# A nanobody against a helical patch of a bacterial ABM domain-containing protein

A helical alanine, ringed by aromatic side chains of the binder, marks this site on a bacterial ABM domain-containing protein. The binder is a nanobody (VHH). All structures and effects on binding here are computed predictions, not measurements.

Target sequence: MLIVTGYMHIDPADLAEFLGALQVLAVATRQRAGNVSYDVAVTDPAAGRLLISERWSDQSALSAHLEAPDTQAFVARWQGRMEGDIRKYDAFNERDLIKR

Starting nanobody: QWQLVESGGGLVQAGGSLRLSCTASGFSVSEVFLGWYRQTAGNEREWVAWIFTLDIYVYADSVKGRFTISRDNAKNTVYLQMNSLKPEDTAVYYCAALYVNFKELRIHKYWGQGTPVTVSS

Computed backbone of the complex, before any changes:
């Protein structure tokens, strides 16, 4: 499984349009084969800071999402207007946090 | 039919206060992102403030500490309380709404007609 997580910053003036566009992409993304979850939250509105958290079954699913026309359109729309620190991790041995 | 109607603009002396209102019809202000913009002649609209769902809000640096955005869901109205007004705050003020339609996967943006504010020195 892949975990993709990190932060994005955007000018607070653009935050409403960015969040709206990202919420539309999220709905479409959750319907894609191999998406386990896709979530976005504003963590500091004054700084234009958002958290993103994604889980993908495998790299093939993630790559298909990144190449999808709507993802590409979103990236093209916001390229140069956002700063991101988003990392990808291989994850193994998924289990409940608390299980007995 | 979706509409936004601004009111409360006028002439005020520097240091004074005004409260702008933006009343929505056709949709609930609790379900959209709402904001205020302002425009001077010959310039693009300048962002002033946003209020998001759950009453998260953000302001332009030029108005922080002086302006307050708020929402009254019962009246379907958003307010901009403008205190310590300066001549550079003179503009036409516009209310904007941004609605995300999850059925259509589309974003709709609506503007009011604007309410003029003049701050004299």
């Amino acid at each position: 499984m892949l975990i993709v997580t990190g932060y994005m910053h955007i000018d607070p003036a653009d935050l409403a349009e960015f969040l709206g566009a990202l919420q539309v992409l999220a709905v479409a993304t959750r319907q894609r084969a191999g998406n386990v979850s896709y979530d976005v939250a504003v963590t500091d509105p004054a700084a234009g800071r958002l958290l993103i958290s994604e889980r993908w079954s495998d790299q093939s699913a993630l790559s298909a999402h990144l190449e999808a026309p709507d993802t590409q359109a979103f990236v093209a729309r916001w390229q140069g207007r956002m700063e991101g620190d988003i990392r990808k991790y291989d994850a193994f041995n998924e289990r409940d946090l608390i299980k007995r | 039919q979706w509409q936004l109607v601004e009111s409360g603009g006028g002439l005020v002396q520097a240091g004074g206060s005004l409260r702008l209102s933006c009343t929505a019809s056709g949709f609930s202000v609790s379900e959209v992102f709402l904001g205020w913009y302002r425009q001077t002649a010959g310039n693009e609209r300048e962002w002033v403030a946003w209020i998001f769902t759950l009453d998260i809000y953000v302001y332009a640096d030029s108005v922080k500490g002086r302006f307050t955005i708020s929402r009254d869901n019962a009246k379907n109205t958003v307010y901009l309380q403008m205190n310590s007004l300066k001549p550079e705050d003179t503009a036409v003020y516009y209310c904007a709404a941004l609605y995300v339609n999850f059925k259509e996967l589309r974003i709709h943006k609506y503007w009011g007609q604007g309410t003029p504010v003049t701050v004299s020195s």

Numbering is sequential along each chain and follows no antibody scheme. Substitutions are always in the binder, and target residues are labelled as such.

The alanine is target A16, covered at the start by binder F33 of CDR1 and W50 and F52 of CDR2. CDR3 follows the same helix from target E17 to V27, while binder I56 and V58 rest on target P45.

## CDR2 at the start of the helix

W50I is evaluated for its predicted effect on binding, and the call is strongly unfavorable. The tryptophan lies against target A16, whereas the isoleucine design cannot be placed on the target with confidence. A short branched chain probably cannot replace the broad indole surface, and W50 stays.

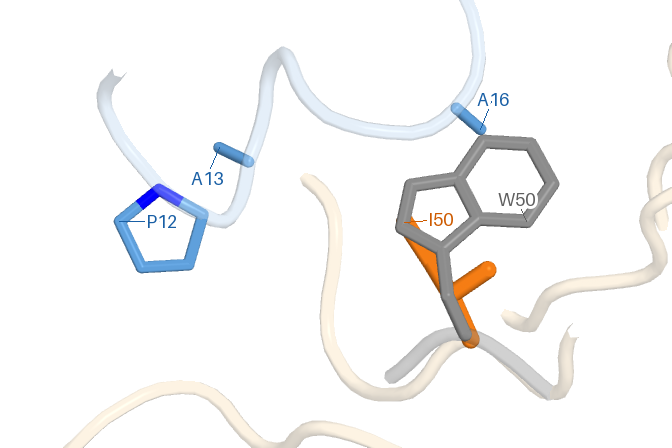
W50I laid onto the earlier pose, with the old side chain in gray, the new one in orange and target P12, A13 and A16 in blue. Dashes in these pictures mark polar contacts in a single prediction; a bond that most other predictions lack is treated as absent in the text.

## CDR3 along the helix

T53D/F102R has a clear predicted consequence for complex formation: a gain. Position 53 in CDR2 makes no lasting contact before or after. In CDR3, F102 leans on target Q23 and V27, and arginine keeps the valine contact while hydrogen bonding to the glutamine. That polar pairing may explain the gain, though neither substitution is tested alone. Both are carried forward.

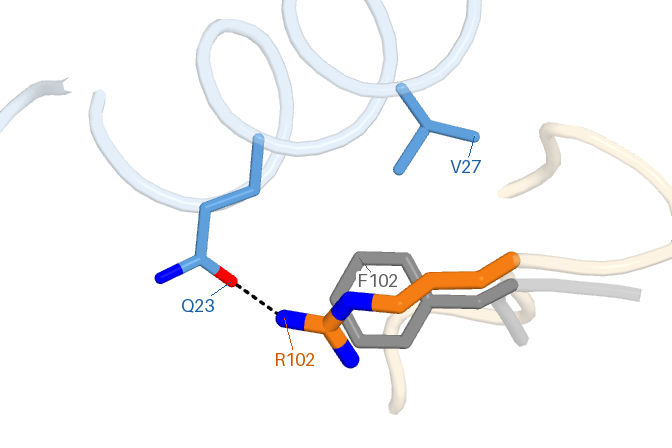
F102R beside target Q23 and V27.

Should the binder carry L105P/R106T, its affinity is expected to fall sharply. In the best design so far, L105 rests on target V27 and R106 only grazes target V24; the variant has no reliable bound arrangement. Proline could both remove packing and distort CDR3, but this design alone cannot separate the two substitutions. Neither is kept.

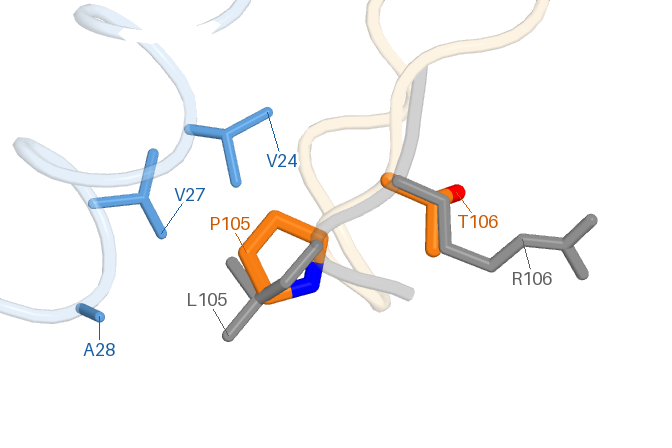
L105P/R106T with target V24, V27 and A28.

In the R106T variant, modelled recognition of the target is about equal to that of the best design so far. Threonine, like arginine, merely brushes target V24, and R106 stays. This points to L105P as the likely cause of the preceding loss.

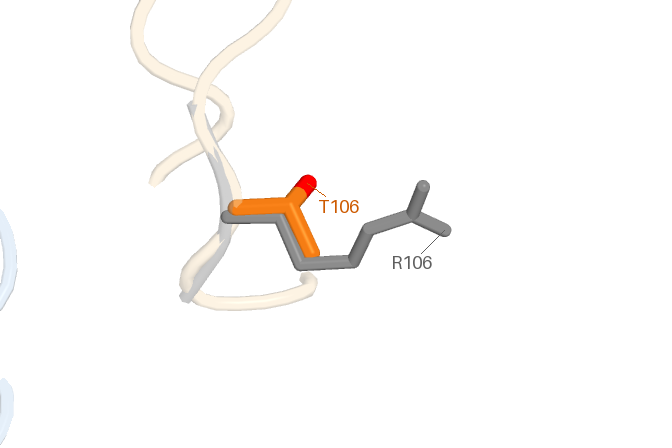
R106T, with no target residue near enough to be drawn.

## The core around target A16

If the binder undergoes L98V, its complex is predicted to form more readily. This CDR3 position trades contact with target E17 for contact with A16. Binder W50 gains a hydrogen bond to the backbone of target A13, binder F52 reaches target L19, and binder I107 shifts from target A21 to E17. The shorter side chain seems to let the helix settle more snugly. V98 is carried forward.

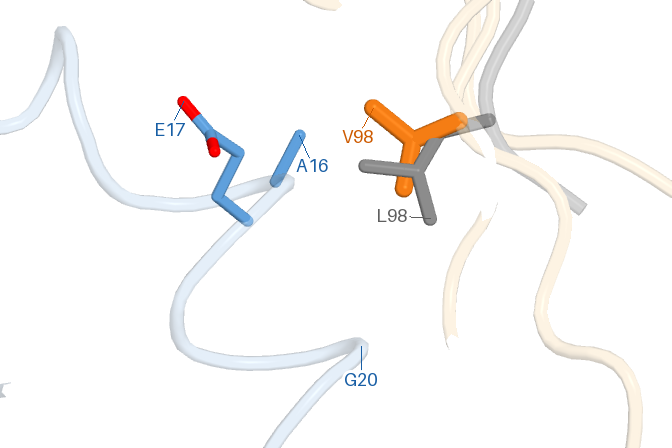
L98V with target A16, E17 and G20.

Judged by its computed effect on binding, F52L is favorable. Leucine in this CDR2 position covers target L15, A16 and L19, as phenylalanine does. The new contacts are nearby: binder D53 hydrogen bonds to target Q23, and binder I56 reaches target V42. A smaller hydrophobic residue may allow the loop a closer fit. L52 joins the best design so far.

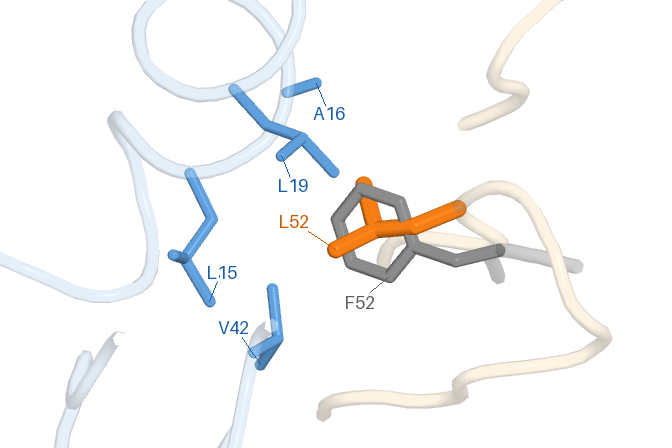
F52L among target L15, A16, L19 and V42.

## The edge at target Q23 and the adjoining core

For R102K, the predicted consequence for complex formation is no real difference. Lysine keeps the contact with target V27 but lacks arginine's hydrogen bond to target Q23. That bond therefore looks dispensable here, perhaps because binder D53 also engages the glutamine. R102 stays.

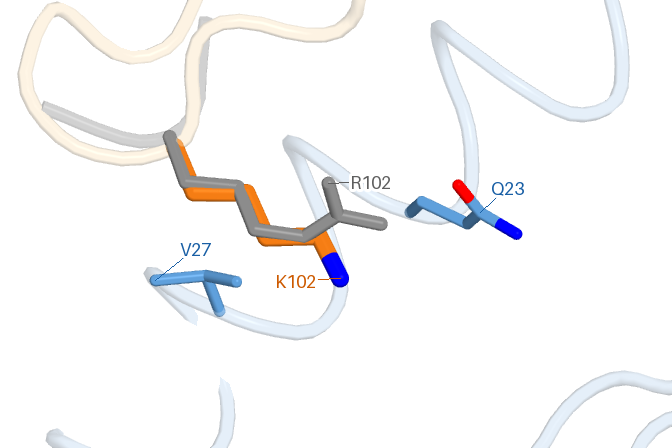
R102K next to target Q23 and V27.

Should the binder carry L52D/V98D, its modelled affinity drops steeply. L52 sits on target L15, A16 and L19, and V98 on target A16. Neither aspartate holds a contact, and the nanobody adopts a different pose. Burying carboxylates against a nonpolar patch is probably too costly, and the pair is set aside.

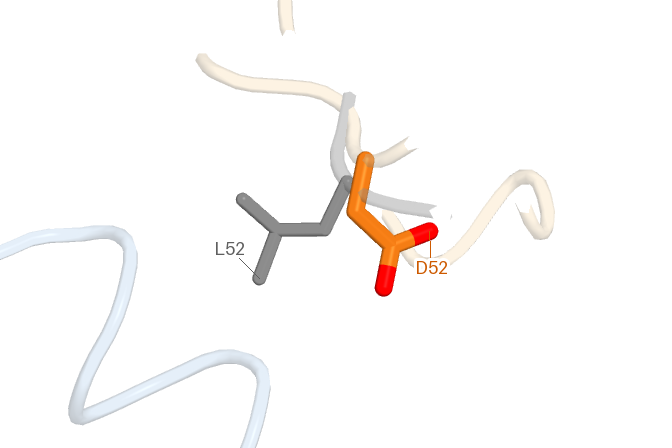
L52D, with the old binder laid onto the new pose and no target residue close enough to show.

In the F33N/R102P variant, predicted recognition is far poorer than in the best design so far. Asparagine keeps the phenylalanine's contact with target A16 but loses L19, while proline gives up target Q23 and V27. Binder I107 slips from target E17 to A21. Lost hydrophobic cover, a constrained CDR3 or both could be responsible, and neither substitution is kept.

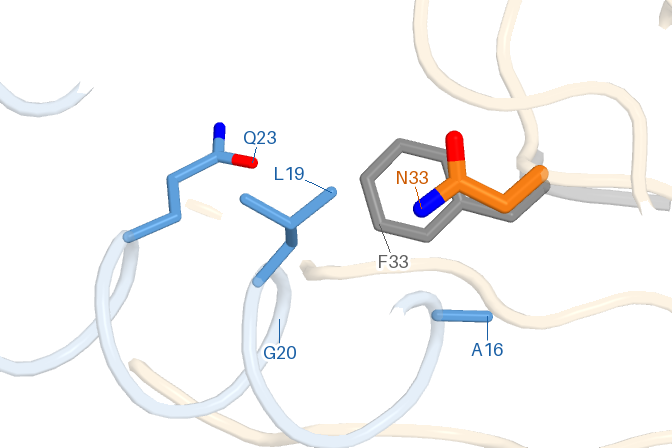
F33N facing target A16, L19, G20 and Q23.

With F33I/L52E, the complex is expected to form much less readily. F33 and L52 together cover target A16 and L19, and with both replaced no trustworthy pose emerges. As with aspartate, a charge at position 52 plausibly suits this surface badly, although the missing ring may also matter. The pair is dropped.

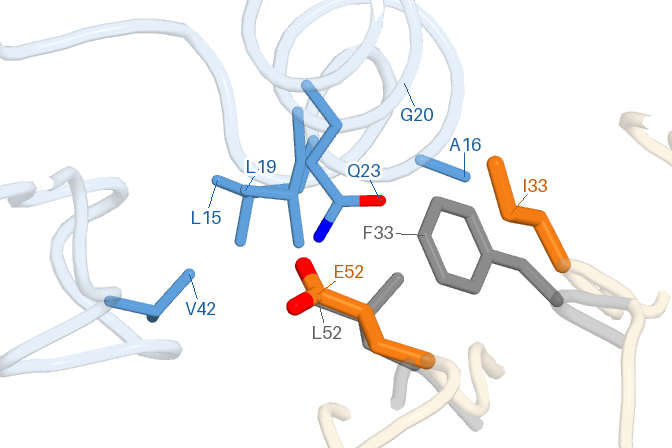
F33I/L52E laid onto the earlier pose, with target L15, A16, L19, G20, Q23 and V42.

F33M/V98T is assessed for binding, and the prediction is strongly unfavorable. Methionine still reaches target A16 and L19, but threonine only skims the alanine that valine rests on. Binder W50 gains a hydrogen bond to the backbone of target P12, and binder I107 moves from target E17 to A21. The core seems sensitive to modest changes in shape or polarity, with each substitution's share unknown. F33 and V98 stay.

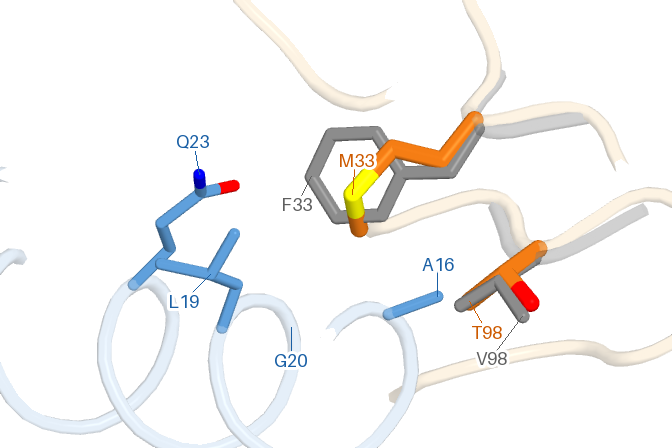
F33M/V98T with target A16, L19, G20 and Q23.

The computed consequence of R102Y/I107N for complex formation is a loss. Tyrosine preserves the hydrogen bond to target Q23 and lies against both Q23 and V27. Asparagine stays on target G20 but replaces isoleucine's packing against target E17 with a backbone hydrogen bond, and binder L105 loses target V27. The new polar contact may not repay the lost nonpolar ones. Neither substitution is kept.

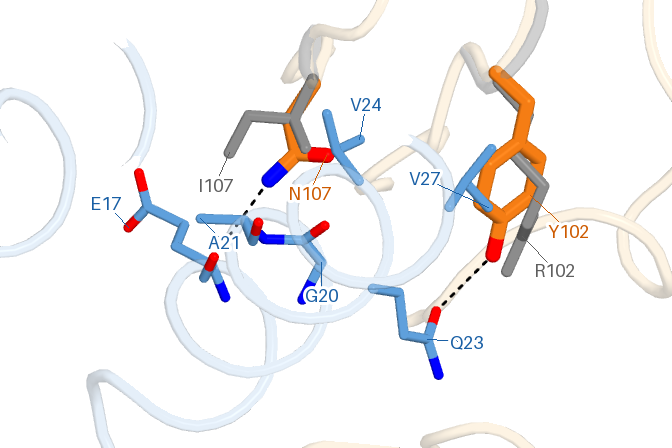
R102Y/I107N along target E17, G20, A21, Q23, V24 and V27.

## CDR3 and CDR2 at opposite ends of the site

Should the binder carry R106Q, its predicted affinity holds about steady. Glutamine has the same glancing contact with target V24 as arginine, so the positive charge appears to add little. R106 is retained.

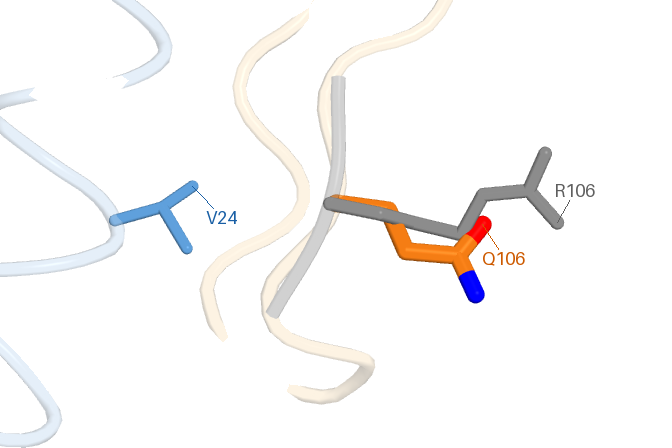
R106Q near target V24.

In the Y57H variant, computed recognition roughly matches that of the best design so far. Either ring at this CDR2 position hardly meets target P45, which is covered by binder I56 and V58. Position 57 looks peripheral, and Y57 stays.

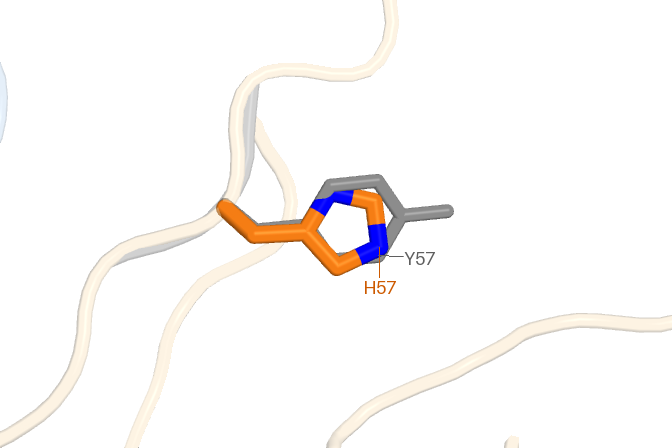
Y57H, with no target residue within drawing distance.

If the binder undergoes W50V, its complex is predicted to form far less readily. Tryptophan covers target A16 and hydrogen bonds to the backbone of target A13; valine cannot make that bond and scarcely reaches the alanine. Binder I56 also loses target V42, and binder L105 loses target V24, suggesting that the interface loosens well beyond this position. W50 stays.

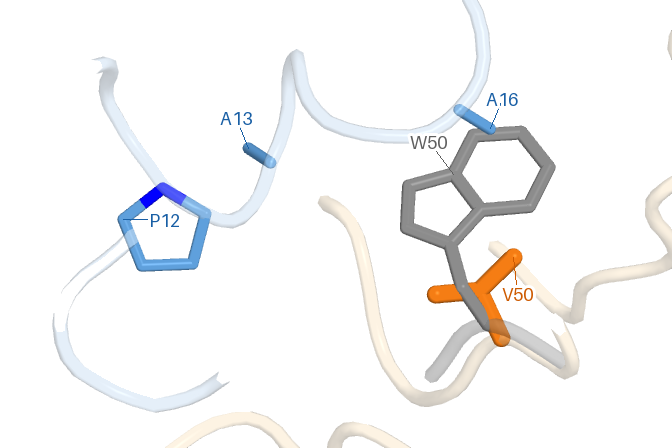
W50V with target P12, A13 and A16.

R106I is evaluated for its modelled effect on binding, and the call is neutral. Isoleucine remains at the fringe of target V24, as arginine does, and is not adopted. Charged, polar and hydrophobic residues fare alike here, presumably because the side chain lies mostly outside the interface.

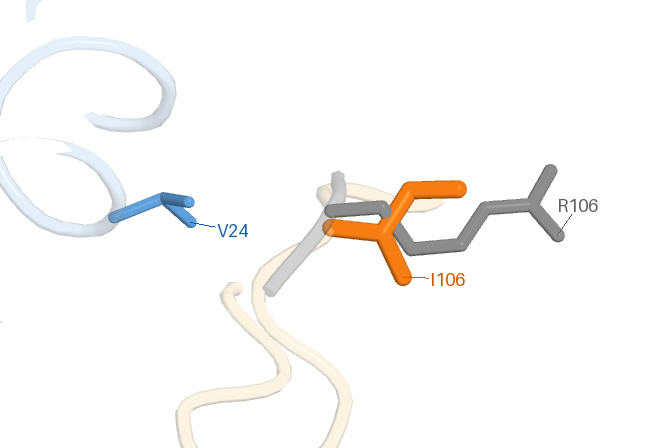
R106I beside target V24.

For W50F, the expected consequence for complex formation is a large loss. Phenylalanine still covers target A16 but has no ring NH to offer the backbone of target A13, which bonds to binder framework residue Y37 instead. Together with isoleucine and valine, this suggests that the position needs the indole's size, probably along with its hydrogen bond donor. W50 is retained.

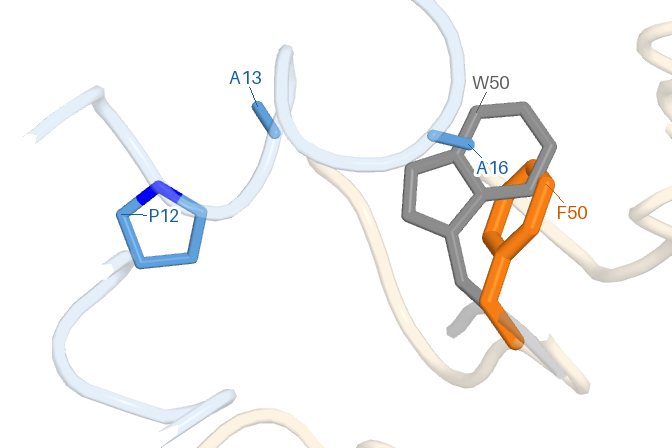
W50F facing target P12, A13 and A16.

## The base of CDR3 at target E17

Should the binder carry V98A/K109R, its affinity is predicted to fall a long way. Alanine loses the valine's hold on target A16, and arginine only grazes target E17, where lysine forms a salt bridge. Binder W50 loses its bond to target A13, binder V100 leaves target G20, and binder I107 moves from target E17 to A21. An underfilled core, the broken ion pair or both may unseat the loop. Neither substitution is kept.

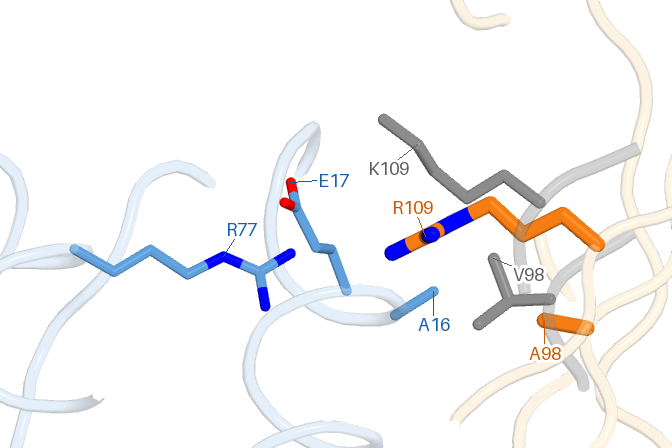
V98A/K109R with target A16, E17 and R77.

## CDR2 at target P45

In the V58M variant, modelled recognition is poorer than in the best design so far. Valine touches target P45, and methionine adds target P12 and L15, but binder W50 loses its hydrogen bond to target A13. The longer chain may crowd the tryptophan's corner of the site, so that wider contact gives a worse fit. V58 stays.

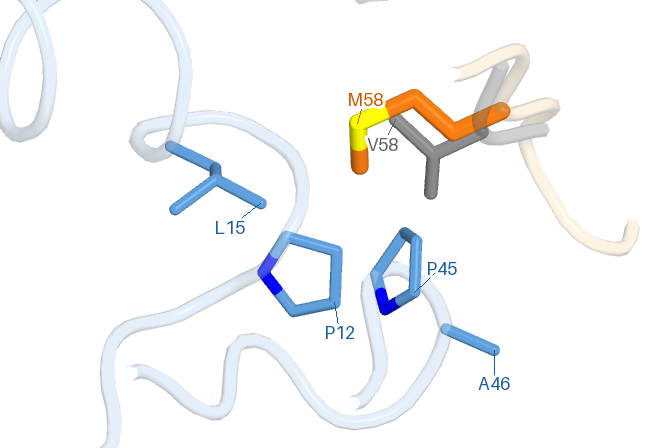
V58M among target P12, L15, P45 and A46.

## The whole interface

The best design overall carries F52L/T53D/L98V/F102R. It is predicted to bind far better than the starting nanobody, and its interface is modelled with confidence.

Final sequence: QWQLVESGGGLVQAGGSLRLSCTASGFSVSEVFLGWYRQTAGNEREWVAWILDLDIYVYADSVKGRFTISRDNAKNTVYLQMNSLKPEDTAVYYCAAVYVNRKELRIHKYWGQGTPVTVSS

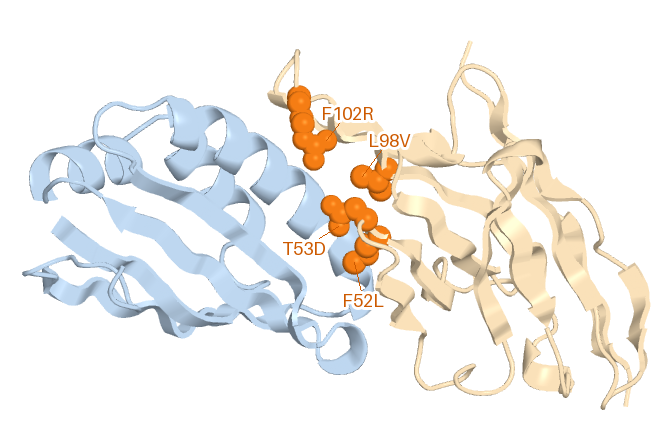
The final complex, with the target in pale blue, the binder in pale orange and the side chains that differ from the start as orange spheres.

The predictions favor a closely fitted nonpolar core around target A16 and L19. Binder position 50 wants tryptophan, which covers the alanine and bonds to the backbone of target A13. Leucine is preferred to phenylalanine at 52, and valine to leucine at 98. Phenylalanine appears to suit 33, though it is replaced only alongside other substitutions.

Along the helix, the favored binder lays hydrophobic V100, L105 and I107 over the stretch from target E17 to V27 and pairs K109 with target E17. Target Q23 is met by binder D53 and by R102, for which lysine serves about as well. On the other flank, binder W47 covers target P12 and A13, while binder I56 and V58 cover target P45. Binder positions 57 and 106 tolerate the single substitutions tried.

The predictions argue against smaller residues at 50, methionine at 58 and, most likely, proline at 105. On the evidence of paired substitutions, they also disfavor charged or polar residues in the core and designs that give up CDR3 packing or the salt bridge to target E17.